Side-chain swaps in a minibinder modelled against an NAD(P)H-dependent oxidoreductase

A tyrosine on a helix marked one end of the site on the target, an NAD(P)H-dependent oxidoreductase from a Verrucomicrobiota bacterium. From there the surface ran across several methionines to a hydrophobic loop bordered by arginines. All structures and binding outcomes described here were computed, and none was measured.

Target sequence: MEEPSSEYLIVSGSLRSNSRSRAMAQFLTDCYRSQGIAAQMIDLRSLPLPFCDGEAAYDHESVIAVSKTISSARVVIIATPIYNFDASAALKNLIELTGESWEDKIVGFLCAAGGSASYMSVMSFANSLMLDFRCLIIPRMVYATNEDFSDGQLSSSEVRQRVRALALASTRIRNS

Starting binder sequence: MKPEITRSEFHKIMLAAFSTMYSIIKEAEEEGDENIDEVFEEAEDKVQKLWDEILEDYEVVPDS

The 64-residue binder met the site mainly with two helices. Residues numbered up to 64 belong to the binder, and those above 100 to the target. Each round was compared with the parent sequence, the best design up to that point.

Round 1 made D45E+V60D. D45, in the second helix, had no lasting target contact, while V60, on a short strand, grazed I173 and R174. Predicted binding was greatly reduced, and the variant could not be placed on the target with confidence. A charge at position 60 may have disturbed a nonpolar contact or the binder's fold, but the swaps were not separated.

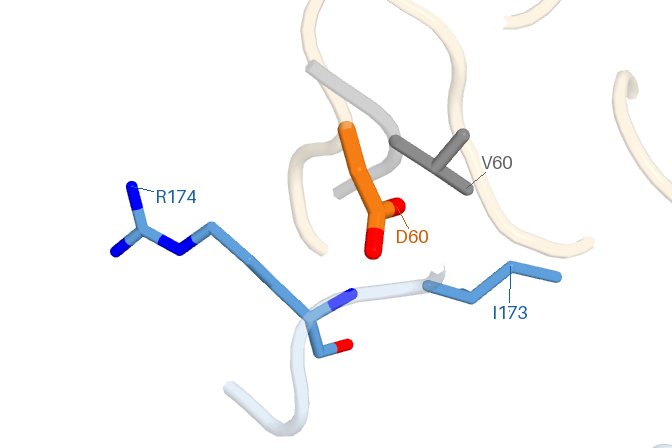
V60D near I173 and R174, with the variant laid onto the earlier pose; in close-ups the old side chain is gray, the new one orange and target residues blue. Each close-up shows one of several predicted models, with close polar atoms joined by dashes; the description keeps to bonds found in a majority of the models.

Round 2 introduced R7W in the first helix. R7 lay against D104 and L136 and hydrogen-bonded to the backbone of D104 and R134, close to the positive charge of R134. The swap was computed to be strongly favorable and entered the parent sequence. W7 kept the R134 backbone bond and spread across D104, K105, I106 and L136. Its broad, neutral ring probably buried more surface while relieving charge repulsion.

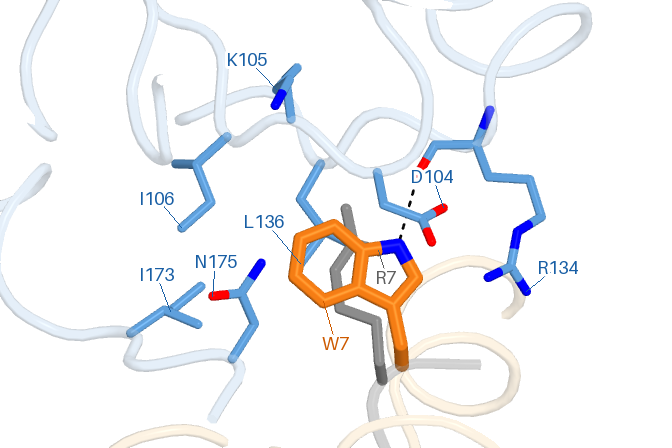
R7W with target D104, K105, I106, R134 and L136.

Round 3 tested E44Q, where the second-helix glutamate only brushed P139 and M141. The variant underperformed in silico. Q44 contacted P139, R140 and M141 and hydrogen-bonded to the backbone of the latter two, but the W7–K105, F18–P139 and F40–M120 contacts disappeared. Those losses may have outweighed the local gain.

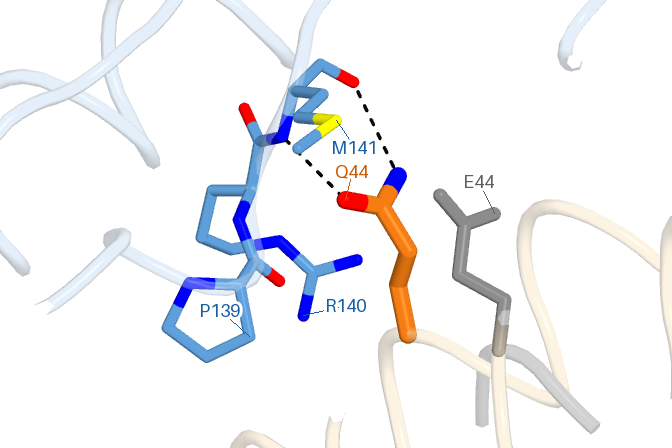
E44Q with target P139, R140 and M141.

Round 4 combined F18L+D63E. F18, in the first helix, covered M123, M130, I137 and P139, and D63, in the tail, formed a salt bridge with R134. The pair was predicted to destabilize the complex substantially. L18 fell short of M123, and E63 lost the bridge despite keeping its charge. Either a less filled hydrophobic patch or a misplaced carboxylate could have been responsible.

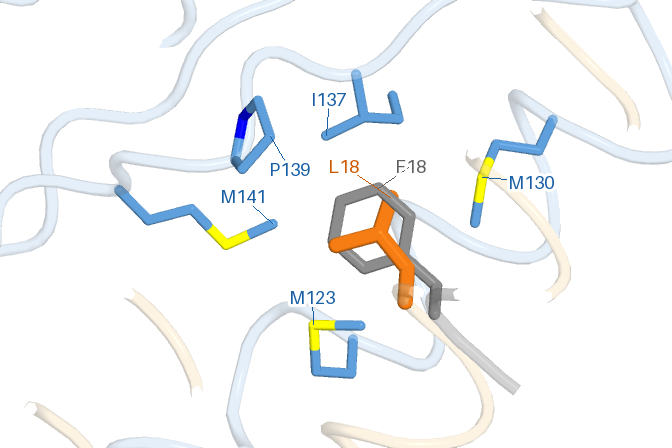
F18L with target M123, M130, I137 and P139.

In round 5, D52E+E56Y altered the second helix, where D52 bridged R140 and R172 and E56 lightly touched R172. Predicted binding was reduced. E52 bridged only R140, Y56 found no stable partner, and L55 lost contact with R172. Loosening the hold on that arginine was a plausible cause.

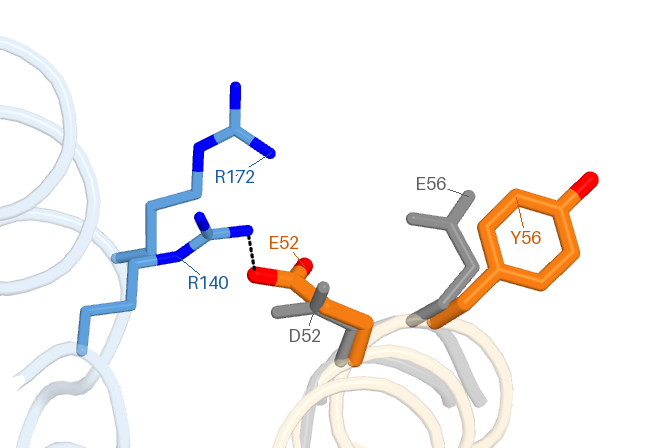
D52E+E56Y with target R140 and R172.

Round 6 made M21D+E29D in the first helix. M21 grazed M123, and E29 rested against Y119. This combination was expected to hurt considerably. Neither aspartate maintained a target contact, and I36 also parted from Y119. Short, charged side chains seemed poorly suited to reaching this largely nonpolar surface.

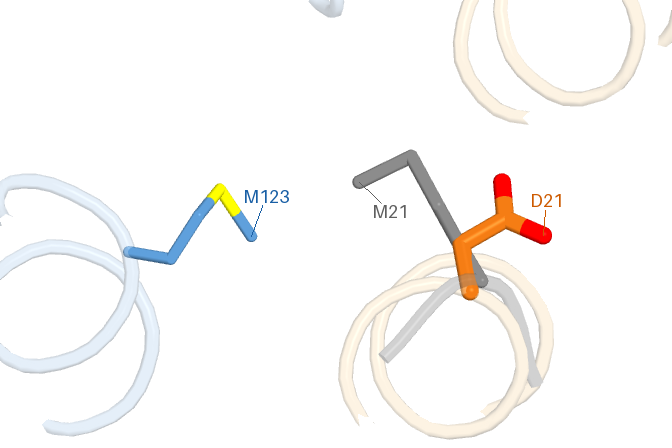
M21D with target M123.

Round 7 paired W7R+K46A. W7 spanned D104, K105, I106 and L136, whereas K46, in the second helix, had no steady contact. The result was computed to be unfavorable. R7 no longer reached K105, I106 or the R134 backbone, and A46 remained out of contact. Given round 2, removing the tryptophan was the likelier cause.

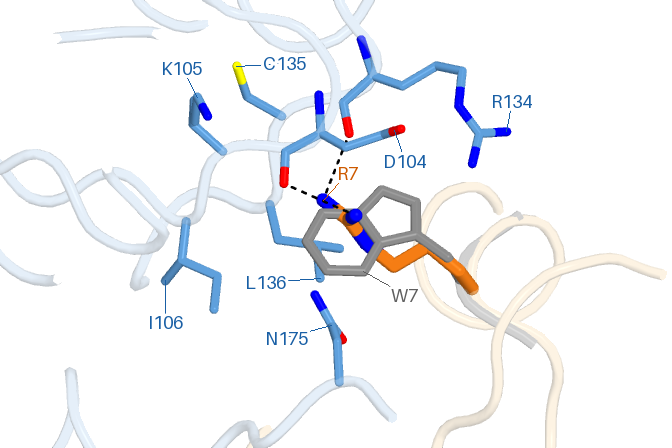
W7R with target D104, K105, I106, R134 and L136.

Round 8 brought F40I+D63I. F40, in the second helix, leaned on Y119 and M120, and D63 paired with R134. The variant underperformed badly in silico. I40 retained only Y119, I36 lost that tyrosine, and uncharged I63 merely skimmed D104 and R134. Contacts thinned at both ends of the interface, so neither swap could be singled out.

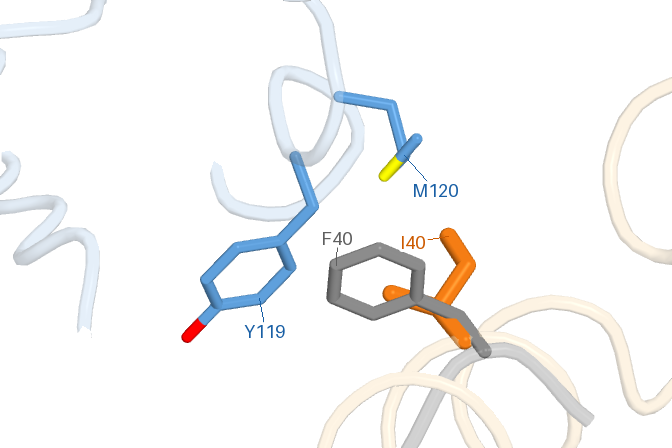
F40I with target Y119 and M120.

Round 9 examined L15I+V60I. L15, in the first helix, touched M130 and L131, and V60 now sat against I173. Predicted binding was sharply reduced. I15 lost L131, while I60 left I173 and only grazed R174. Both swaps preserved hydrophobicity, suggesting that shape mattered at one or both positions; isoleucine branches closer to the backbone than leucine and is bulkier than valine.

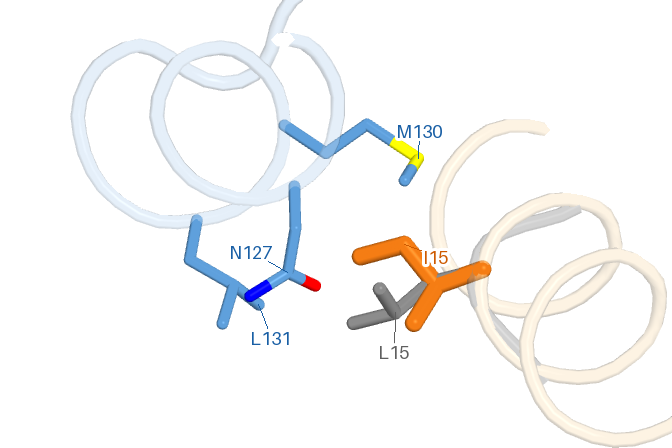
L15I with target N127, M130 and L131.

Round 10 applied W7Y to the tryptophan lying across D104, K105, I106 and L136. The swap was expected to hurt. Y7 hydrogen-bonded to the backbone of D104 and R134 but missed K105 and I106, and W51 lost L136 and I137. Like arginine, tyrosine apparently could not replace the coverage of the larger ring system.

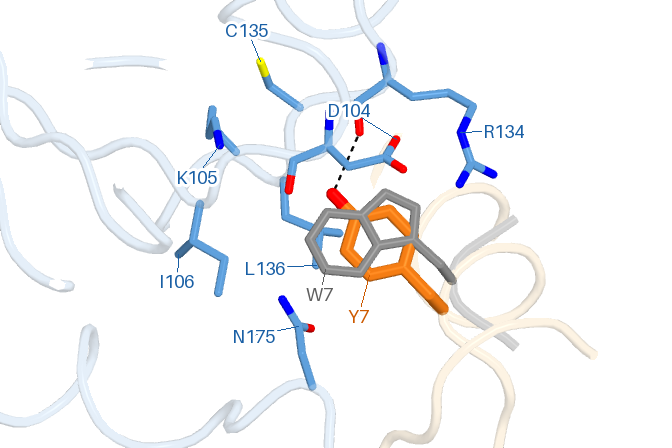
W7Y with target D104, K105, I106, R134 and L136.

Round 11 joined F18Y+Q48R. F18 covered M123, M130, I137 and P139; Q48, in the second helix, touched P139 and R140 and hydrogen-bonded to the P139 backbone. Together they were predicted to stabilize the complex, and both were carried forward. Y18 kept the ring's contacts and added a hydrogen bond to the I137 backbone. R48 preserved the glutamine's interactions, despite the like charge of R140. The added bond was a plausible benefit, although neither swap was isolated.

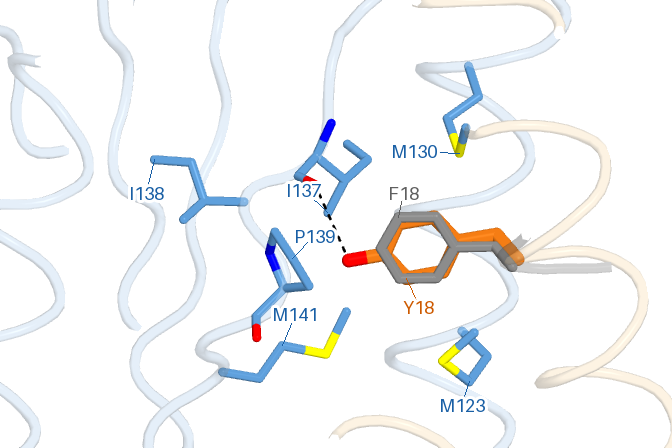
F18Y with target M123, M130, I137 and P139.

Round 12 tried R48K at the arginine that contacted P139 and R140 and bonded to the P139 backbone. Lysine was computed to be unfavorable. It touched both residues but lost the hydrogen bond that glutamine and arginine had each made. That bond, more than positive charge, appeared to be what the position needed.

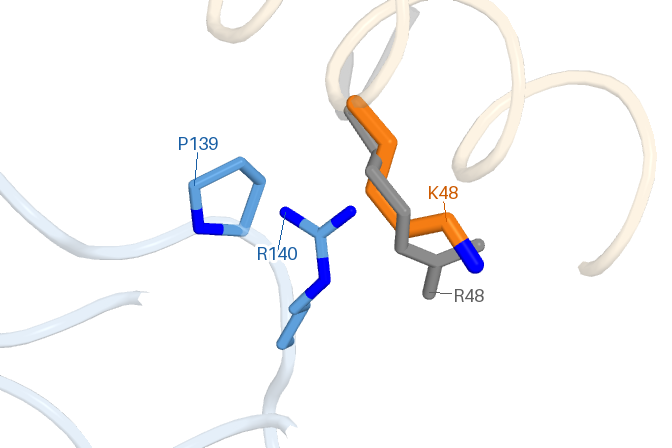
R48K with target P139 and R140.

Round 13 made E44Q+E56D. In this parent sequence E44 already contacted P139, R140 and M141, with backbone hydrogen bonds to the latter two, while E56 only brushed R172. The pair outperformed the parent sequence in silico and was retained. Q44 kept the same contacts, D56 formed a salt bridge with R172, and Y18, Y22 and I25 gained contacts with M141, S124 and M123, respectively. Because E44Q alone had underperformed in silico earlier, the gain may have come from D56 or depended on the changed background.

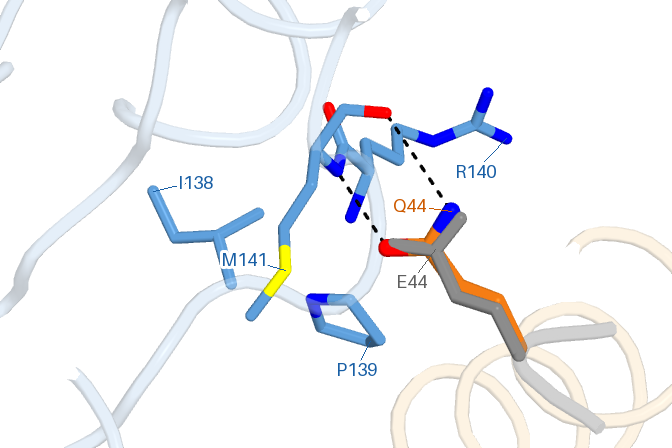
E44Q with target I138, P139, R140 and M141.

Round 14 introduced Y18T+D63Q. Y18 touched M123, M130, I137, P139 and M141 and bonded to the I137 backbone, while D63 bridged R134. A large reduction in predicted binding followed. T18 reached only M130, Q63 had no lasting contact, and S8 lost its hydrogen bond to R134. Threonine was probably too small for the patch, but the lost interactions with R134 could also have contributed.

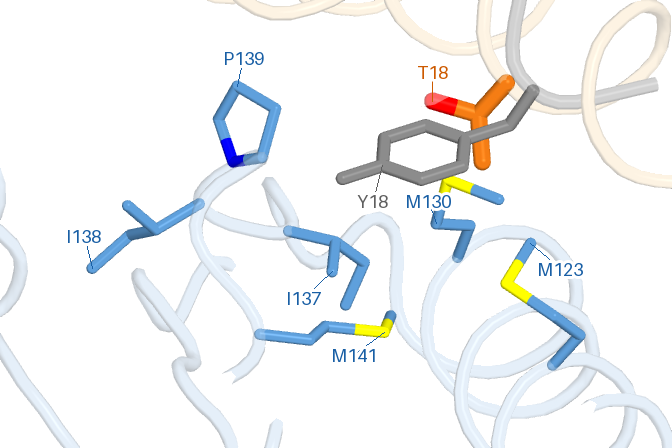
Y18T with target M123, M130, I137, P139 and M141.

Round 15 tested I25V+D56N. I25, in the first helix, lay against M120 and M123, and D56 paired with R172. Predicted binding was essentially unchanged, and the parent sequence stayed. V25 reached both methionines, and N56 held R172 through a hydrogen bond. A short polar side chain thus seemed sufficient at position 56, even without a charge.

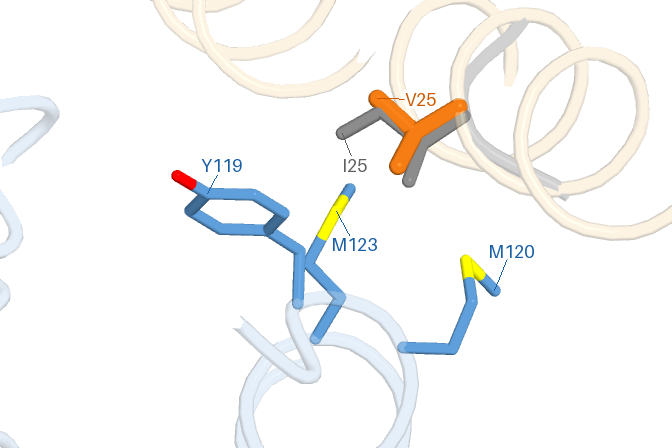
I25V with target Y119, M120 and M123.

Round 16 made F10M in the first helix, where the ring contacted L136 and I173. The swap was expected neither to help nor to hurt appreciably and was not adopted. M10 kept L136 but lost I173, suggesting that a flexible hydrophobic side chain could do most of the job.

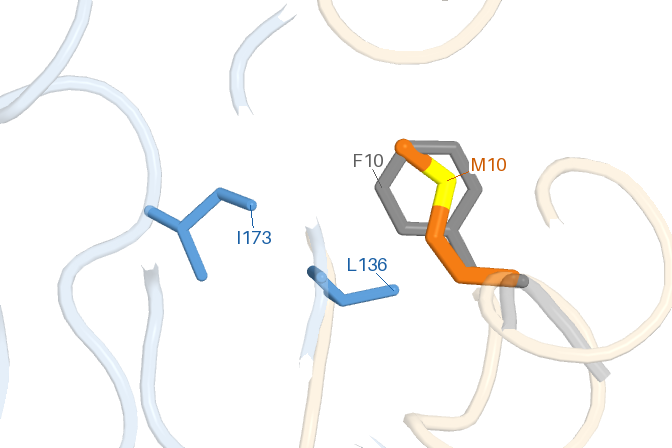
F10M with target L136 and I173.

In round 17, L55E replaced a second-helix leucine that nestled against R172 and I173 and made a backbone hydrogen bond with R172. It was predicted to destabilize the complex severely. E55 retained only I173, D52 lost its bridge to R172, and W7 lost K105 and its R134 backbone bond. Despite the nearby arginine, the position apparently needed a nonpolar side chain, perhaps because a carboxylate is costly to bury beside isoleucine.

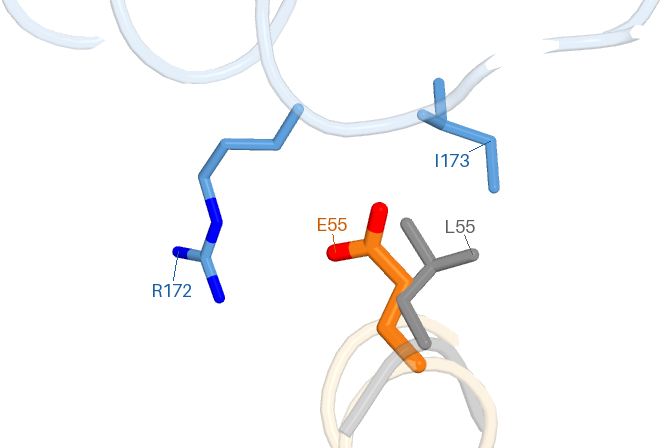
L55E with target R172 and I173.

Round 18 applied D37G to a second-helix aspartate hydrogen-bonded to Y119. The variant underperformed in silico. G37 scarcely reached the tyrosine, and E29 lost its bond to the Y119 backbone. The missing bonds, possibly together with glycine's tendency to loosen helices, offered a likely explanation.

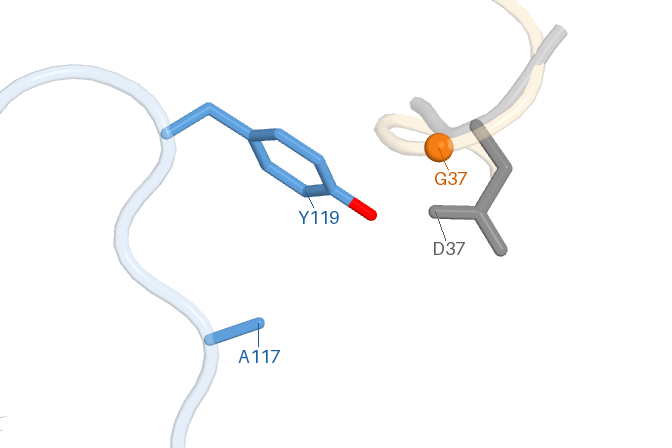
D37G with target A117 and Y119.

The best design overall came from round 13 and carried R7W+F18Y+E44Q+Q48R+E56D. Its predicted binding was greatly improved over the start, and its interface was modelled with confidence.

Final binder sequence: MKPEITWSEFHKIMLAAYSTMYSIIKEAEEEGDENIDEVFEEAQDKVRKLWDEILDDYEVVPDS

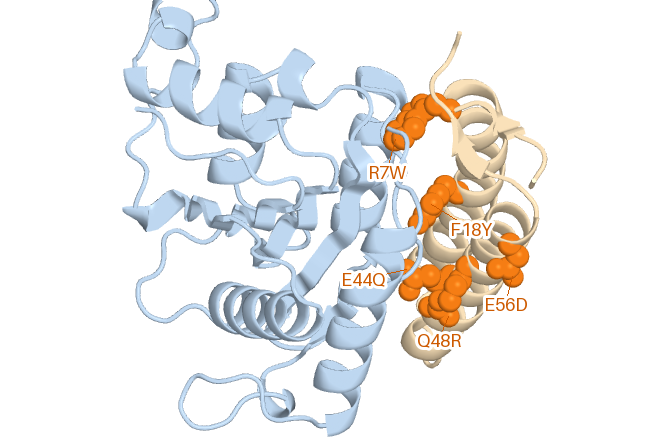
The whole final complex, with the target pale blue, the binder pale orange and side chains that differ from the start as orange spheres.

The predictions favored broad side chains over the target's hydrophobic loop: tryptophan at binder position 7, reaching K105, I106 and L136, and an aromatic ring at 18, where tyrosine also bonded to the I137 backbone. W51, never swapped, covered L136 through P139. Single swaps also supported leucine at 55 against R172 and I173, a side chain at 48 able to hydrogen-bond to the P139 backbone, and aspartate at 37 beside Y119. Paired swaps suggested, less certainly, keeping L15, M21, E29, F40 and V60 for their fit, along with aspartates at 52 and 63 for R172 and R134. Position 10 accepted methionine, and valine at 25 was tolerated together with asparagine at 56. The predictions argued against shrinking the aromatic anchors, placing acids against nonpolar surface, putting glycine at 37, and assuming that a similar side chain would preserve a contact.